# Mutating a minibinder against a DUF2846 domain-containing protein

The target is a DUF2846 domain-containing protein from unclassified Roseateles.

Target sequence: MPSLQRRRWLGGLSVSALMTIVLQPAALAQTGTGWLLLGLGTAAERPYRSCALTLRGMPAKGGGKVAQVLHYPSEPGWGGKTWPWRTPQGQGELMLLALPAGDYELEDFELVQQSGDTARVDRSLRPLQVRLRIQAGAIIYAGHYEALDRGAASSKQGPQGVLVLSDRSQTVQAQLAAEDIPALRAGTLRRQLPDPALLRHPQLMHAPGER

Starting binder sequence: MIKAFFKDGKVRVEVTVISNDDGLRIRLIVTYKGKEKPITIESSPSSFPISIFIRLSKNLSIVATFDSNGNIIKVSRAKRPAFFPIDFDFDDDD

A model of the two together, with the target as the first chain:
């Protein structure tokens, strides 16, 4: 089976358009629908202008693959809903995306800083392996992921660009209480954040104040 | 240090890669209408290939894609997107 490893660039570009997303509509009709809820953003200090987080998964039996790039800032038509946040520590967007029920993984990230004529790109060195189970009729809250530049001096002890994971489920519940979402009316918000004792990744830090 | 370049009548892109223990520094020198603009990308080898968007003028933009060795994989004309992660202006002198 031959595969193309090179691609020809044509016309106008956006991150979403270049990172082709293949959706299988038949899987949504057969397996029921759940929702993924997460925050994606950046620390206020030395902020990243672009934060991408890759979601990959398989719907329940009989469905097709799902691959999606979650991107801060979100682009028009990205496929879900967003609500901005801003705190003294950082900013981002809370993202809600309908998905076929099934097993998924937050896999890779790409973080971009740019100042003048200089840019820095930080990508995950290996898969994050944040595993999620999307359940029909439920909202699965996966946490808030904020990009953090640890600074050049600290990079000798690990990667400079990392994601900081925090649990903001109380804030999220209050914010979504005003939304007309059937799963919320049924009280089916469920947390699925990785256990720091079980998931150890040098570029995924767990916020200490959220325990 | 590795050098590569691309030329298409109106635009020249020269790429120099400088590696060290902690990563790569990629220097692009973009020449358009007799002006040169240096652009620096700092990255790890695992971040490649990298695509950048360069606005050359109101009606001309390019996307350049290059690998960790500084080889230019592709340079093509592009329409201006609403957002591109790595996005440089050459100077808006039409």
């Amino acid at each position: 089976m031959p595969s193309l490893q090179r691609r020809r660039w044509l016309g106008g570009l956006s991150v979403s358009a270049l990172m082709t997303i293949v959706l299988q509509p038949a899987a949504l009709a057969q397996t029921g629908t759940g929702w993924l809820l997460l925050g994606l953003g950046t620390a206020a200090e030395r902020p990243y202008r672009s934060c991408a987080l890759t979601l990959r998964g398989m719907p329940a039996k009989g469905g097709g693959k799902v691959a999606q790039v979650l991107h801060y800032p979100s682009e028009p038509g990205w496929g879900g809903k967003t609500w901005p946040w801003r705190t003294p520590q950082g900013q981002g967007e809370l993202m809600l995306l309908a998905l076929p029920a099934g097993d998924y993984e937050l896999e890779d990230f790409e973080l971009v800083q740019q100042s003048g004529d200089t840019a820095r790109v930080d990508r995950s060195l290996r898969p994050l392996q944040v595993r999620l189970r999307i359940q029909a009729g439920a909202i699965i809250y996966a946490g808030h992921y904020e990009a953090l530049d640890r600074g050049a001096a600290s990079s000798k002890q690990g990667p400079q660009g990392v994601l900081v994971l925090s649990d903001r489920s109380q804030t999220v519940q209050a914010q979504l209480a005003a939304e007309d979402i059937p799963a919320l009316r049924a009280g089916t918000l469920r947390r699925q954040l990785p256990d720091p004792a079980l998931l150890r990744h040098p570029q995924l830090m767990h916020a200490p104040g959220e325990r | 240090m590795i050098k590569a370049f691309f030329k298409d009548g109106k635009v020249r892109v020269e790429v120099t890669v400088i590696s060290n223990d902690d990563g790569l520094r990629i220097r692009l020198i973009v020449t358009y209408k007799g002006k040169e603009k240096p652009i620096t990308i700092e990255s790890s080898p695992s971040s490649f290939p990298i695509s950048i968007f360069i606005r050359l003028s109101k009606n001309l933009s390019i996307v350049a894609t290059f690998d960790s060795n500084g080889n230019i994989i592709k340079v093509s004309r592009a329409k201006r997107p609403a957002f591109f992660p790595i996005d440089f202006d050459f100077d808006d002198d039409d």

Every structure and every effect on binding described here comes from computer prediction, and none is measured.

## The binder's tail and edge strand

The first design pairs K79R with F88H. In the binder's tail loop, Lys79 makes no lasting contact, while Phe88 rests against the target's Gln114, Asp117 and Thr118. Do these mutations hurt predicted binding?

Yes, they do, so the start remains the best design so far. Neither new residue holds on to the target, and the binder settles differently. The smaller, more polar histidine may be a poor substitute for the phenyl ring, though K79R could contribute.

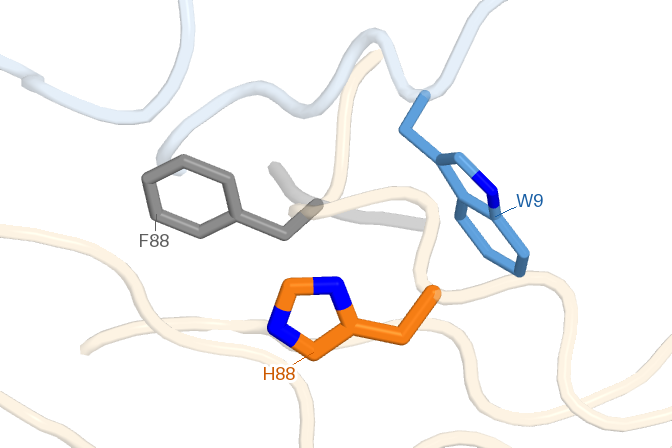
F88H near the target's Trp9, with the old binder laid onto the new pose, the old side chain gray, the new one orange and target residues blue. Throughout, dashed lines are the polar contacts of just the one model drawn; the description keeps to bonds found in a majority of the models.

On the binder's edge strand, Glu42 pairs its backbone with the target's Ala119 and Val121 and leans on Arg120. In the tail, the backbone of Phe84 hydrogen-bonds to the target's Arg49. With E42R and F84Y, is predicted binding better, worse or the same?

Worse. Arg42 keeps the strand pairing, but Tyr84 trades the Arg49 bond for contact with the target's Ser50 and Pro73 as the binder moves. Placing a positive charge beside the target's Arg120 may be part of the cost.

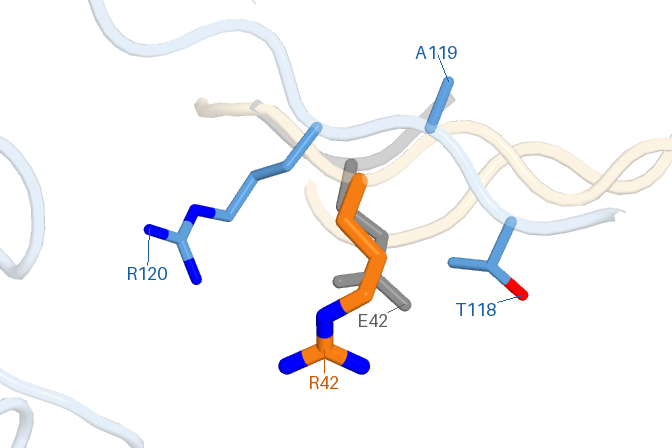
E42R with the target's Thr118, Ala119 and Arg120.

P81E replaces a binder loop proline that has no steady partner, and F88D removes the ring lying against the target's Gln114, Asp117 and Thr118. Which way does predicted affinity move?

Sharply downward. The binder can no longer be placed reliably, so new contacts cannot be read. An aspartate near the target's Asp117 could be repelled, and losing the proline could loosen the loop.

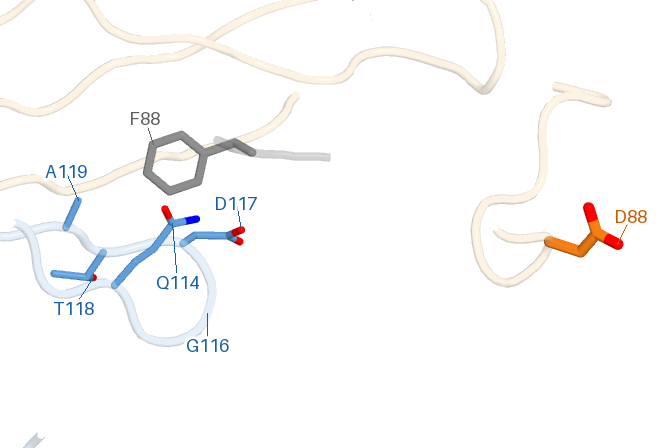
F88D laid onto the earlier design's pose, with the target's Gln114, Asp117 and Thr118.

P81I and P85Q replace two prolines in the binder's tail. Pro81 has no regular contact, while the backbone of Pro85 bonds to the target's Arg49. Does this harm modelled binding?

Yes, badly. The binder shifts, Gln85 loses the bond, and Ile81 only grazes the target's Glu75. Proline restricts the backbone, so one or both may help hold this loop in shape.

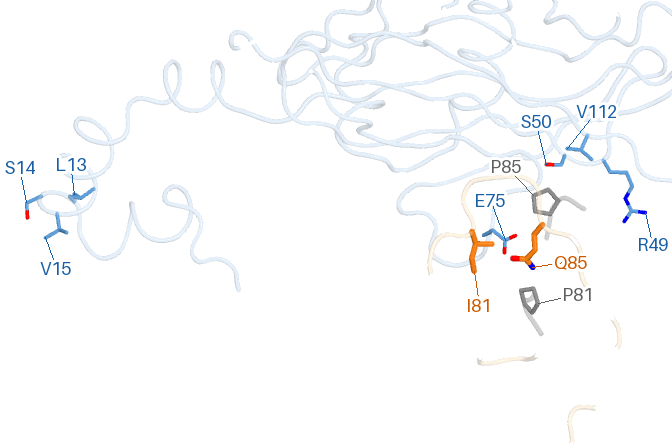
P85Q and P81I with the target's Arg49, Ser50, Glu75 and Val112.

In the loop after the edge strand, the binder's Ser47 sits against the target's Val121 and Arg123, bonding to the latter through its backbone. Phe84 offers its backbone to the target's Arg49. Are S47E and F84L together predicted to be better, worse or no different?

Much worse, and no dependable binding arrangement emerges. Glutamate might seem a match for Arg123, but it is longer than serine and the target's acidic Asp122 is next door. The leucine's share cannot be separated here.

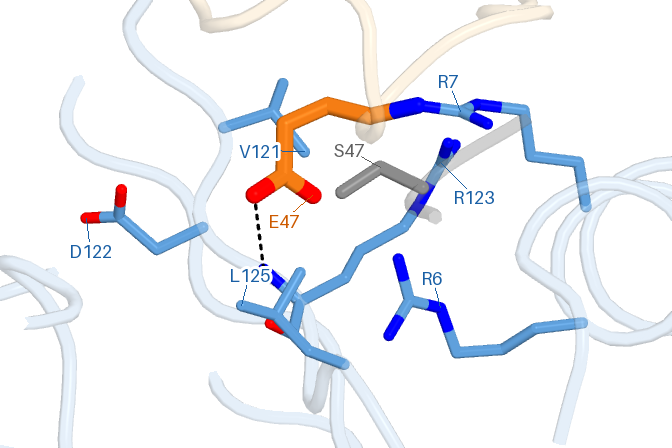
S47E with the target's Val121, Asp122, Arg123 and Leu125.

## The patches around the target's His71, Arg123 and Arg49

P38S changes a binder strand residue that just brushes the target's Asp117. F83H changes a tail residue lying across the target's Arg49, Ser50, His71 and Pro73. In which direction does computed affinity go?

Upward, and this becomes the best design so far, with both mutations carried forward. His83 stays against His71 and hydrogen-bonds to Ser50, which phenylalanine's side chain cannot do. Ser38 still only brushes Asp117, but the binder repositions, and its Ser43 bonds to the backbone of the target's Val121. Either mutation could drive the gain, which comes despite losing the salt bridge from the binder's Lys37 to Asp117.

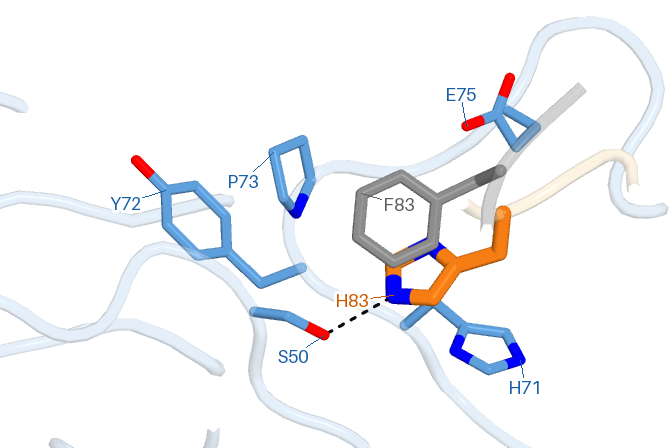
F83H with the target's Ser50, His71, Pro73 and Glu75, the old binder laid onto the new pose.

The binder's Thr40 pairs its backbone with the target's Asp117 and Ala119, and its Ser47 now bonds to the target's Arg123 through both backbone and side chain. Do T40K and S47N weaken predicted binding?

Yes, greatly. Lys40 preserves the pairing, while the side chain of Asn47 bonds to the backbone of the target's Val121 instead. The binder's Pro85 loses its bond to the target's Arg49, and the Lys37 salt bridge returns without rescuing the design. Serine's short reach may suit this spot better.

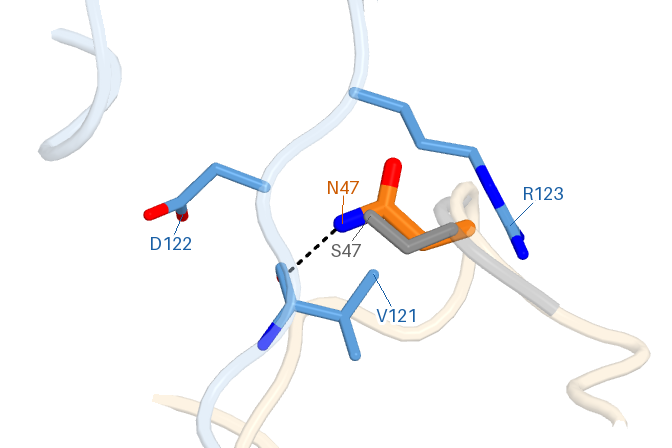
S47N with the target's Val121, Asp122 and Arg123.

S44D and F84L alter binder loop residues that now only skim the target, at Leu125 and Arg49 respectively. Is predicted binding better, worse or the same as in the best design so far?

About the same, and neither mutation is kept. Asp44 settles against Leu125 and the backbone of Leu84 bonds to Arg49, while the binder's His83 loses its packing with the target's His71. Leucine is tolerated here, which points toward S47E as the earlier problem, although that design had a different background.

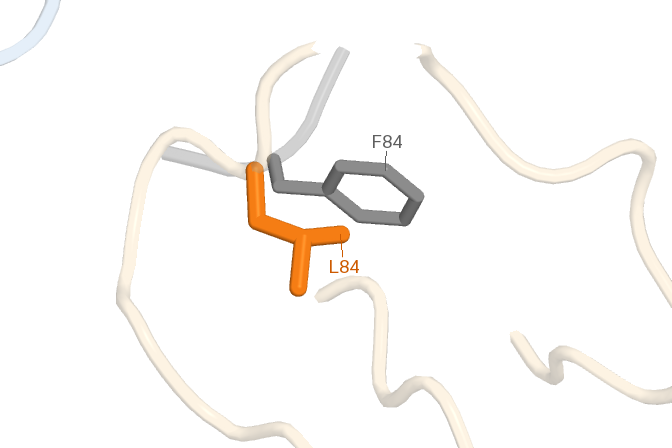
A close-up of F84L, with no target residue near enough to be drawn.

Next come F84D and D87L. The binder's Phe84 lightly touches the target's Arg49, and the backbone of its Asp87 bonds to the target's Gln114. Where does predicted affinity head?

Upward, so both mutations join the best design so far. Leu87 keeps the Gln114 bond and adds contact with Arg49, whose long side chain offers some nonpolar surface. Asp84 finds no steady partner. The pair may put a hydrophobic group nearer the target and a charge toward water, but neither is tested alone.

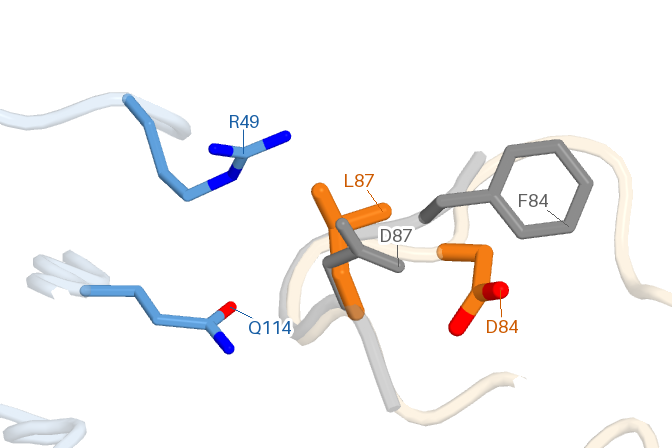
D87L and F84D with the target's Arg49 and Gln114.

## The edge strand and its adjoining loop

I41V and F48V shrink two hydrophobic binder residues that have only glancing contact with the target, at Ala119 and Arg123 respectively. Does that hurt modelled binding?

Yes, severely. The valines touch those residues just as lightly, yet the binder's Ser43 loses its bond to the target's Val121, and its Pro85 and Leu87 let go of the target's Arg49. The larger side chains may support the binder's own fold.

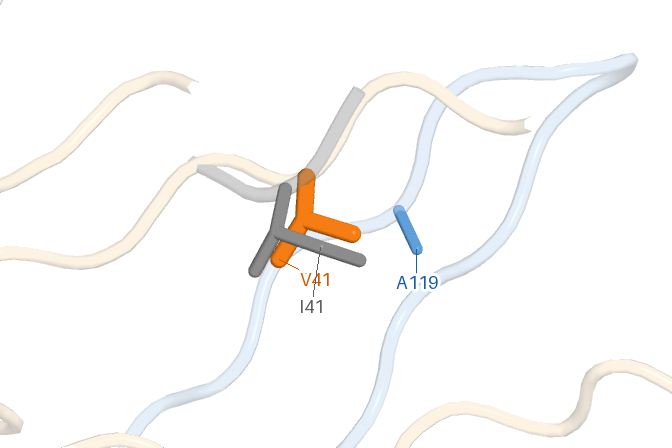
I41V with the target's Ala119.

The binder's Pro45 has no consistent target contact, and its Phe48 grazes the target's Arg123. Do P45D and F48V leave predicted binding better, worse or unchanged?

Far worse. Asp45 reaches the target's Leu125, but Val48 loses touch and the binder moves, pulling its Glu42 side chain off the target's Thr118 and Arg120. Both designs containing F48V fare poorly, suggesting a structural role for the ring, though each has a second mutation.

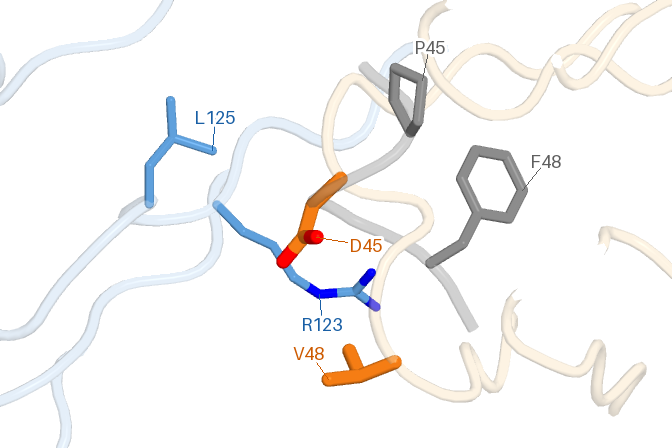
P45D and F48V with the target's Arg123 and Leu125.

The binder's Glu42 pairs with the backbone of the target's Ala119 and Val121 and lies against Thr118 and Arg120. Its neighbor Ser43 also bonds to the Val121 backbone. Which way do E42P and S43T send predicted affinity?

Steeply downward. The binder is displaced, Pro42 retains only contact with Arg120, and Thr43 disengages. Proline has no backbone NH to donate and fits poorly in a strand, a likely reason for the lost pairing.

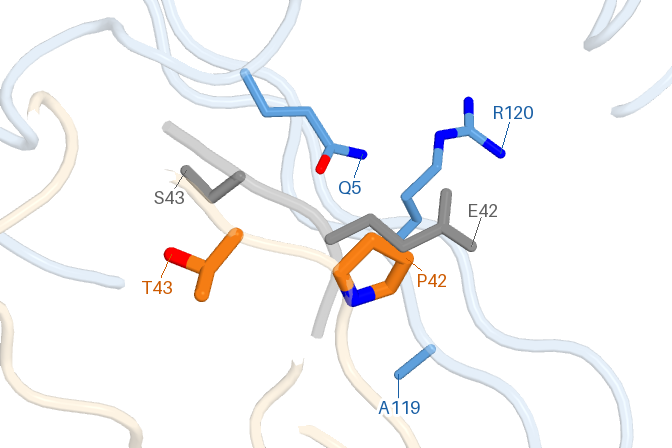
E42P and S43T with the target's Ala119 and Arg120, the old binder laid onto the new pose.

## The loops across the target's strands

In the binder's tail, Ala82 brushes the target's Glu75, and Ile86 nestles against the target's Val112 and Ala119. Are A82G and I86V harmful to predicted binding?

Yes, very. Gly82 still brushes Glu75, but the shorter Val86 reaches only Val112, and the binder's His83 no longer packs against the target's His71. Poorer filling of the hydrophobic patch and a floppier loop are both plausible causes.

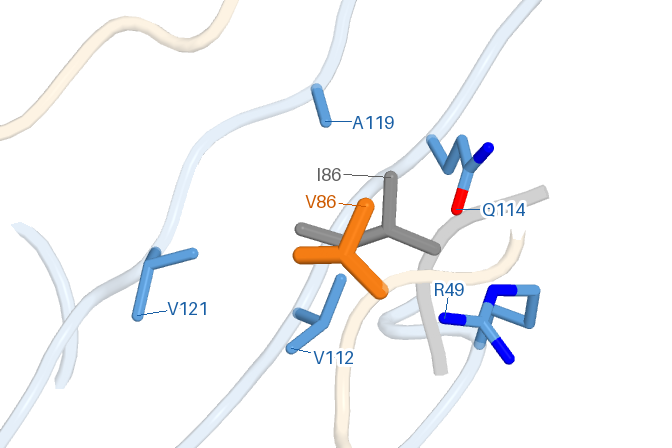
I86V with the target's Val112, Ala119 and Val121.

D22A changes a binder loop residue with no lasting target contact. L87V changes the leucine that leans on the target's Arg49 and bonds to Gln114 through its backbone. Is computed binding better, worse or the same?

Essentially the same, so the best design so far stands. Ala22 makes no steady contact either, and Val87 keeps the backbone bond while giving up Arg49. That side-chain contact therefore seems dispensable, and it is unlikely to be the whole explanation for the gain with F84D and D87L.

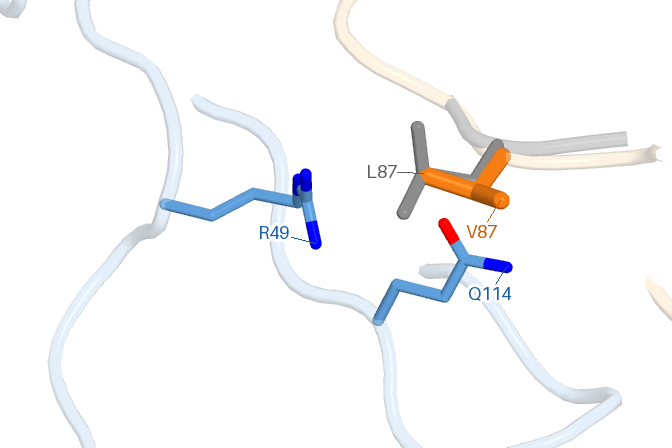
L87V with the target's Arg49 and Gln114.

In the best design so far, the binder's His83 hydrogen-bonds to the target's Ser50 and His71 and rests against the latter, while Leu87 meets the target's Arg49 and Gln114. How does predicted affinity move with H83N and L87F?

Far downward. Asn83 merely skims the target's His71 and Glu75, and Phe87 retains only the Gln114 backbone bond. Since valine also gives up Arg49 at no clear cost, the missing histidine is the likelier culprit, though phenylalanine's bulk may matter too.

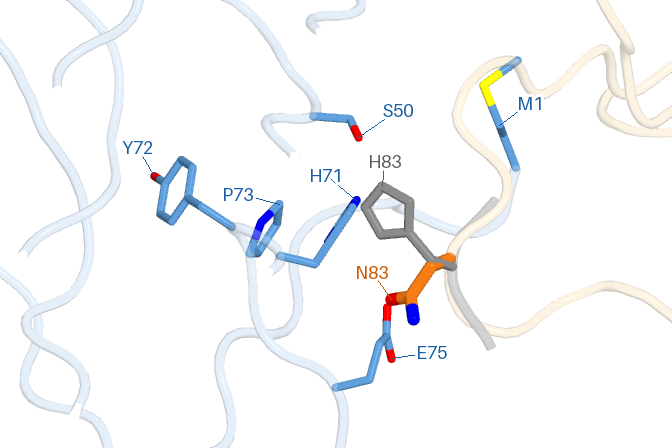
H83N with the target's Ser50, His71, Pro73 and Glu75.

S47D replaces the binder serine bonded to the target's Arg123, and H83F restores the original ring in place of the histidine bonded to the target's Ser50 and His71. Does predicted binding suffer?

Yes, heavily. Asp47 keeps a backbone bond to Arg123 but sits close to the like charge of the target's Asp122. Phe83 moves over to the target's Ala52 and Val69. Repulsion and lost hydrogen bonds probably both contribute.

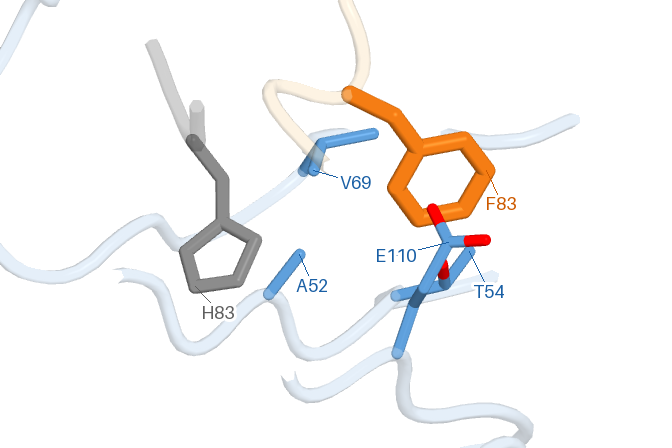
H83F with the target's Ala52 and Val69, the old binder laid onto the new pose.

I41V trims the binder strand residue that grazes the target's Ala119, and S47D changes the serine at the target's Arg123, this time with His83 in place. Is the design predicted to bind better, worse or equally well?

Much worse. Val41 still grazes Ala119, and Asp47 keeps both bonds to Arg123 but again lies beside the target's Asp122. The binder's Glu42 loses its pairing with the target's Val121. Charge repulsion fits both S47D designs, although I41V also appears in an earlier poor result.

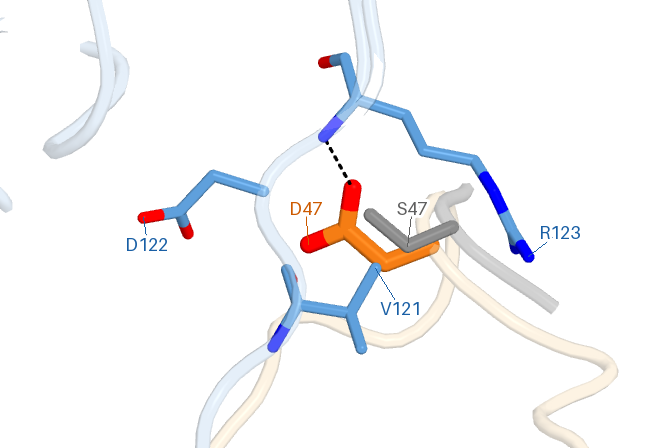
S47D with the target's Val121, Asp122 and Arg123.

H83P replaces the binder histidine that engages the target's Ser50 and His71. P85A replaces the proline that touches the target's Val112 and bonds to Arg49 through its backbone. Which direction does expected affinity take?

Strongly downward. Pro83 touches only the target's Glu75, and Ala85 keeps the Arg49 bond but loses Val112. The binder's Asp84 also ends up near the target's acidic Glu110. Moving a proline probably reshapes the loop, on top of removing the histidine's hydrogen bonds.

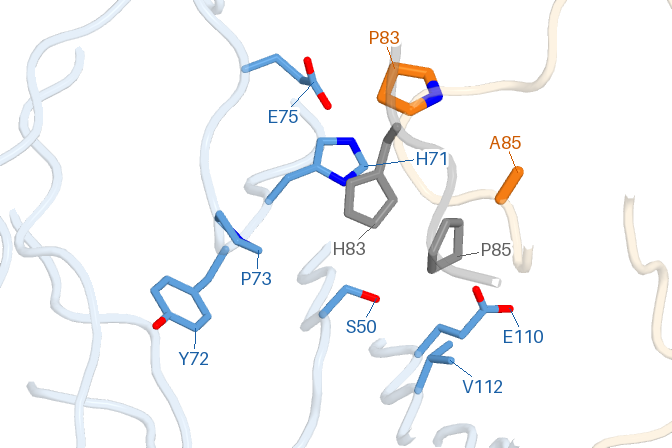
H83P and P85A with the target's Ser50, His71, Glu75, Glu110 and Val112.

## The whole interface

The best design overall carries P38S, F83H, F84D and D87L, and is predicted to bind far better than the start, with a confidently modelled interface.

Final binder sequence: MIKAFFKDGKVRVEVTVISNDDGLRIRLIVTYKGKEKSITIESSPSSFPISIFIRLSKNLSIVATFDSNGNIIKVSRAKRPAHDPILFDFDDDD

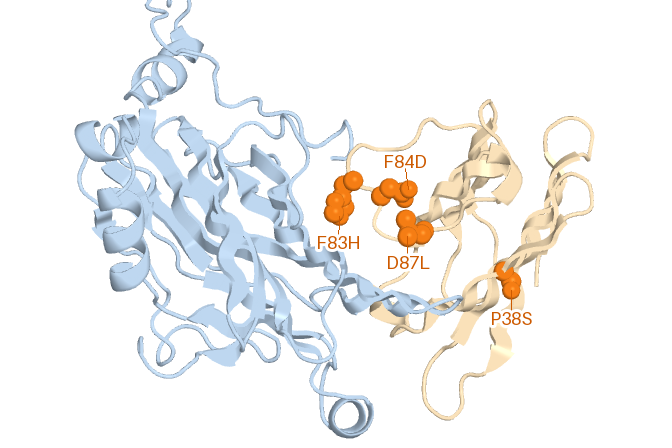
The final complex, with the target pale blue, the binder pale orange and the side chains that differ from the start as orange spheres.

Because the mutations come in pairs, preferences at single positions are inferences. The predictions favor a binder strand whose positions 40 and 42 pair with the backbone of the target's Asp117, Ala119 and Val121, with Glu42 beside the target's Arg120. They favor small hydroxyl side chains just beyond it, with the binder's Ser43 bonding to Val121 and Ser47 to the target's Arg123.

In the binder's tail, they favor histidine at 83 for the target's Ser50 and His71, proline at 85 for Arg49 and Val112, and isoleucine at 86 for Val112 and Ala119. Position 87 bonds to the target's Gln114 through its backbone and accepts leucine or valine, while position 84 can be leucine or aspartate.

The predictions argue against proline at binder position 42, larger or acidic residues at 47 near the target's Asp122, and polar replacements for Phe88. They also discourage shrinking the binder's Ile41 or Phe48 or replacing its Pro81, which hardly meet the target but may hold the contacting residues in place.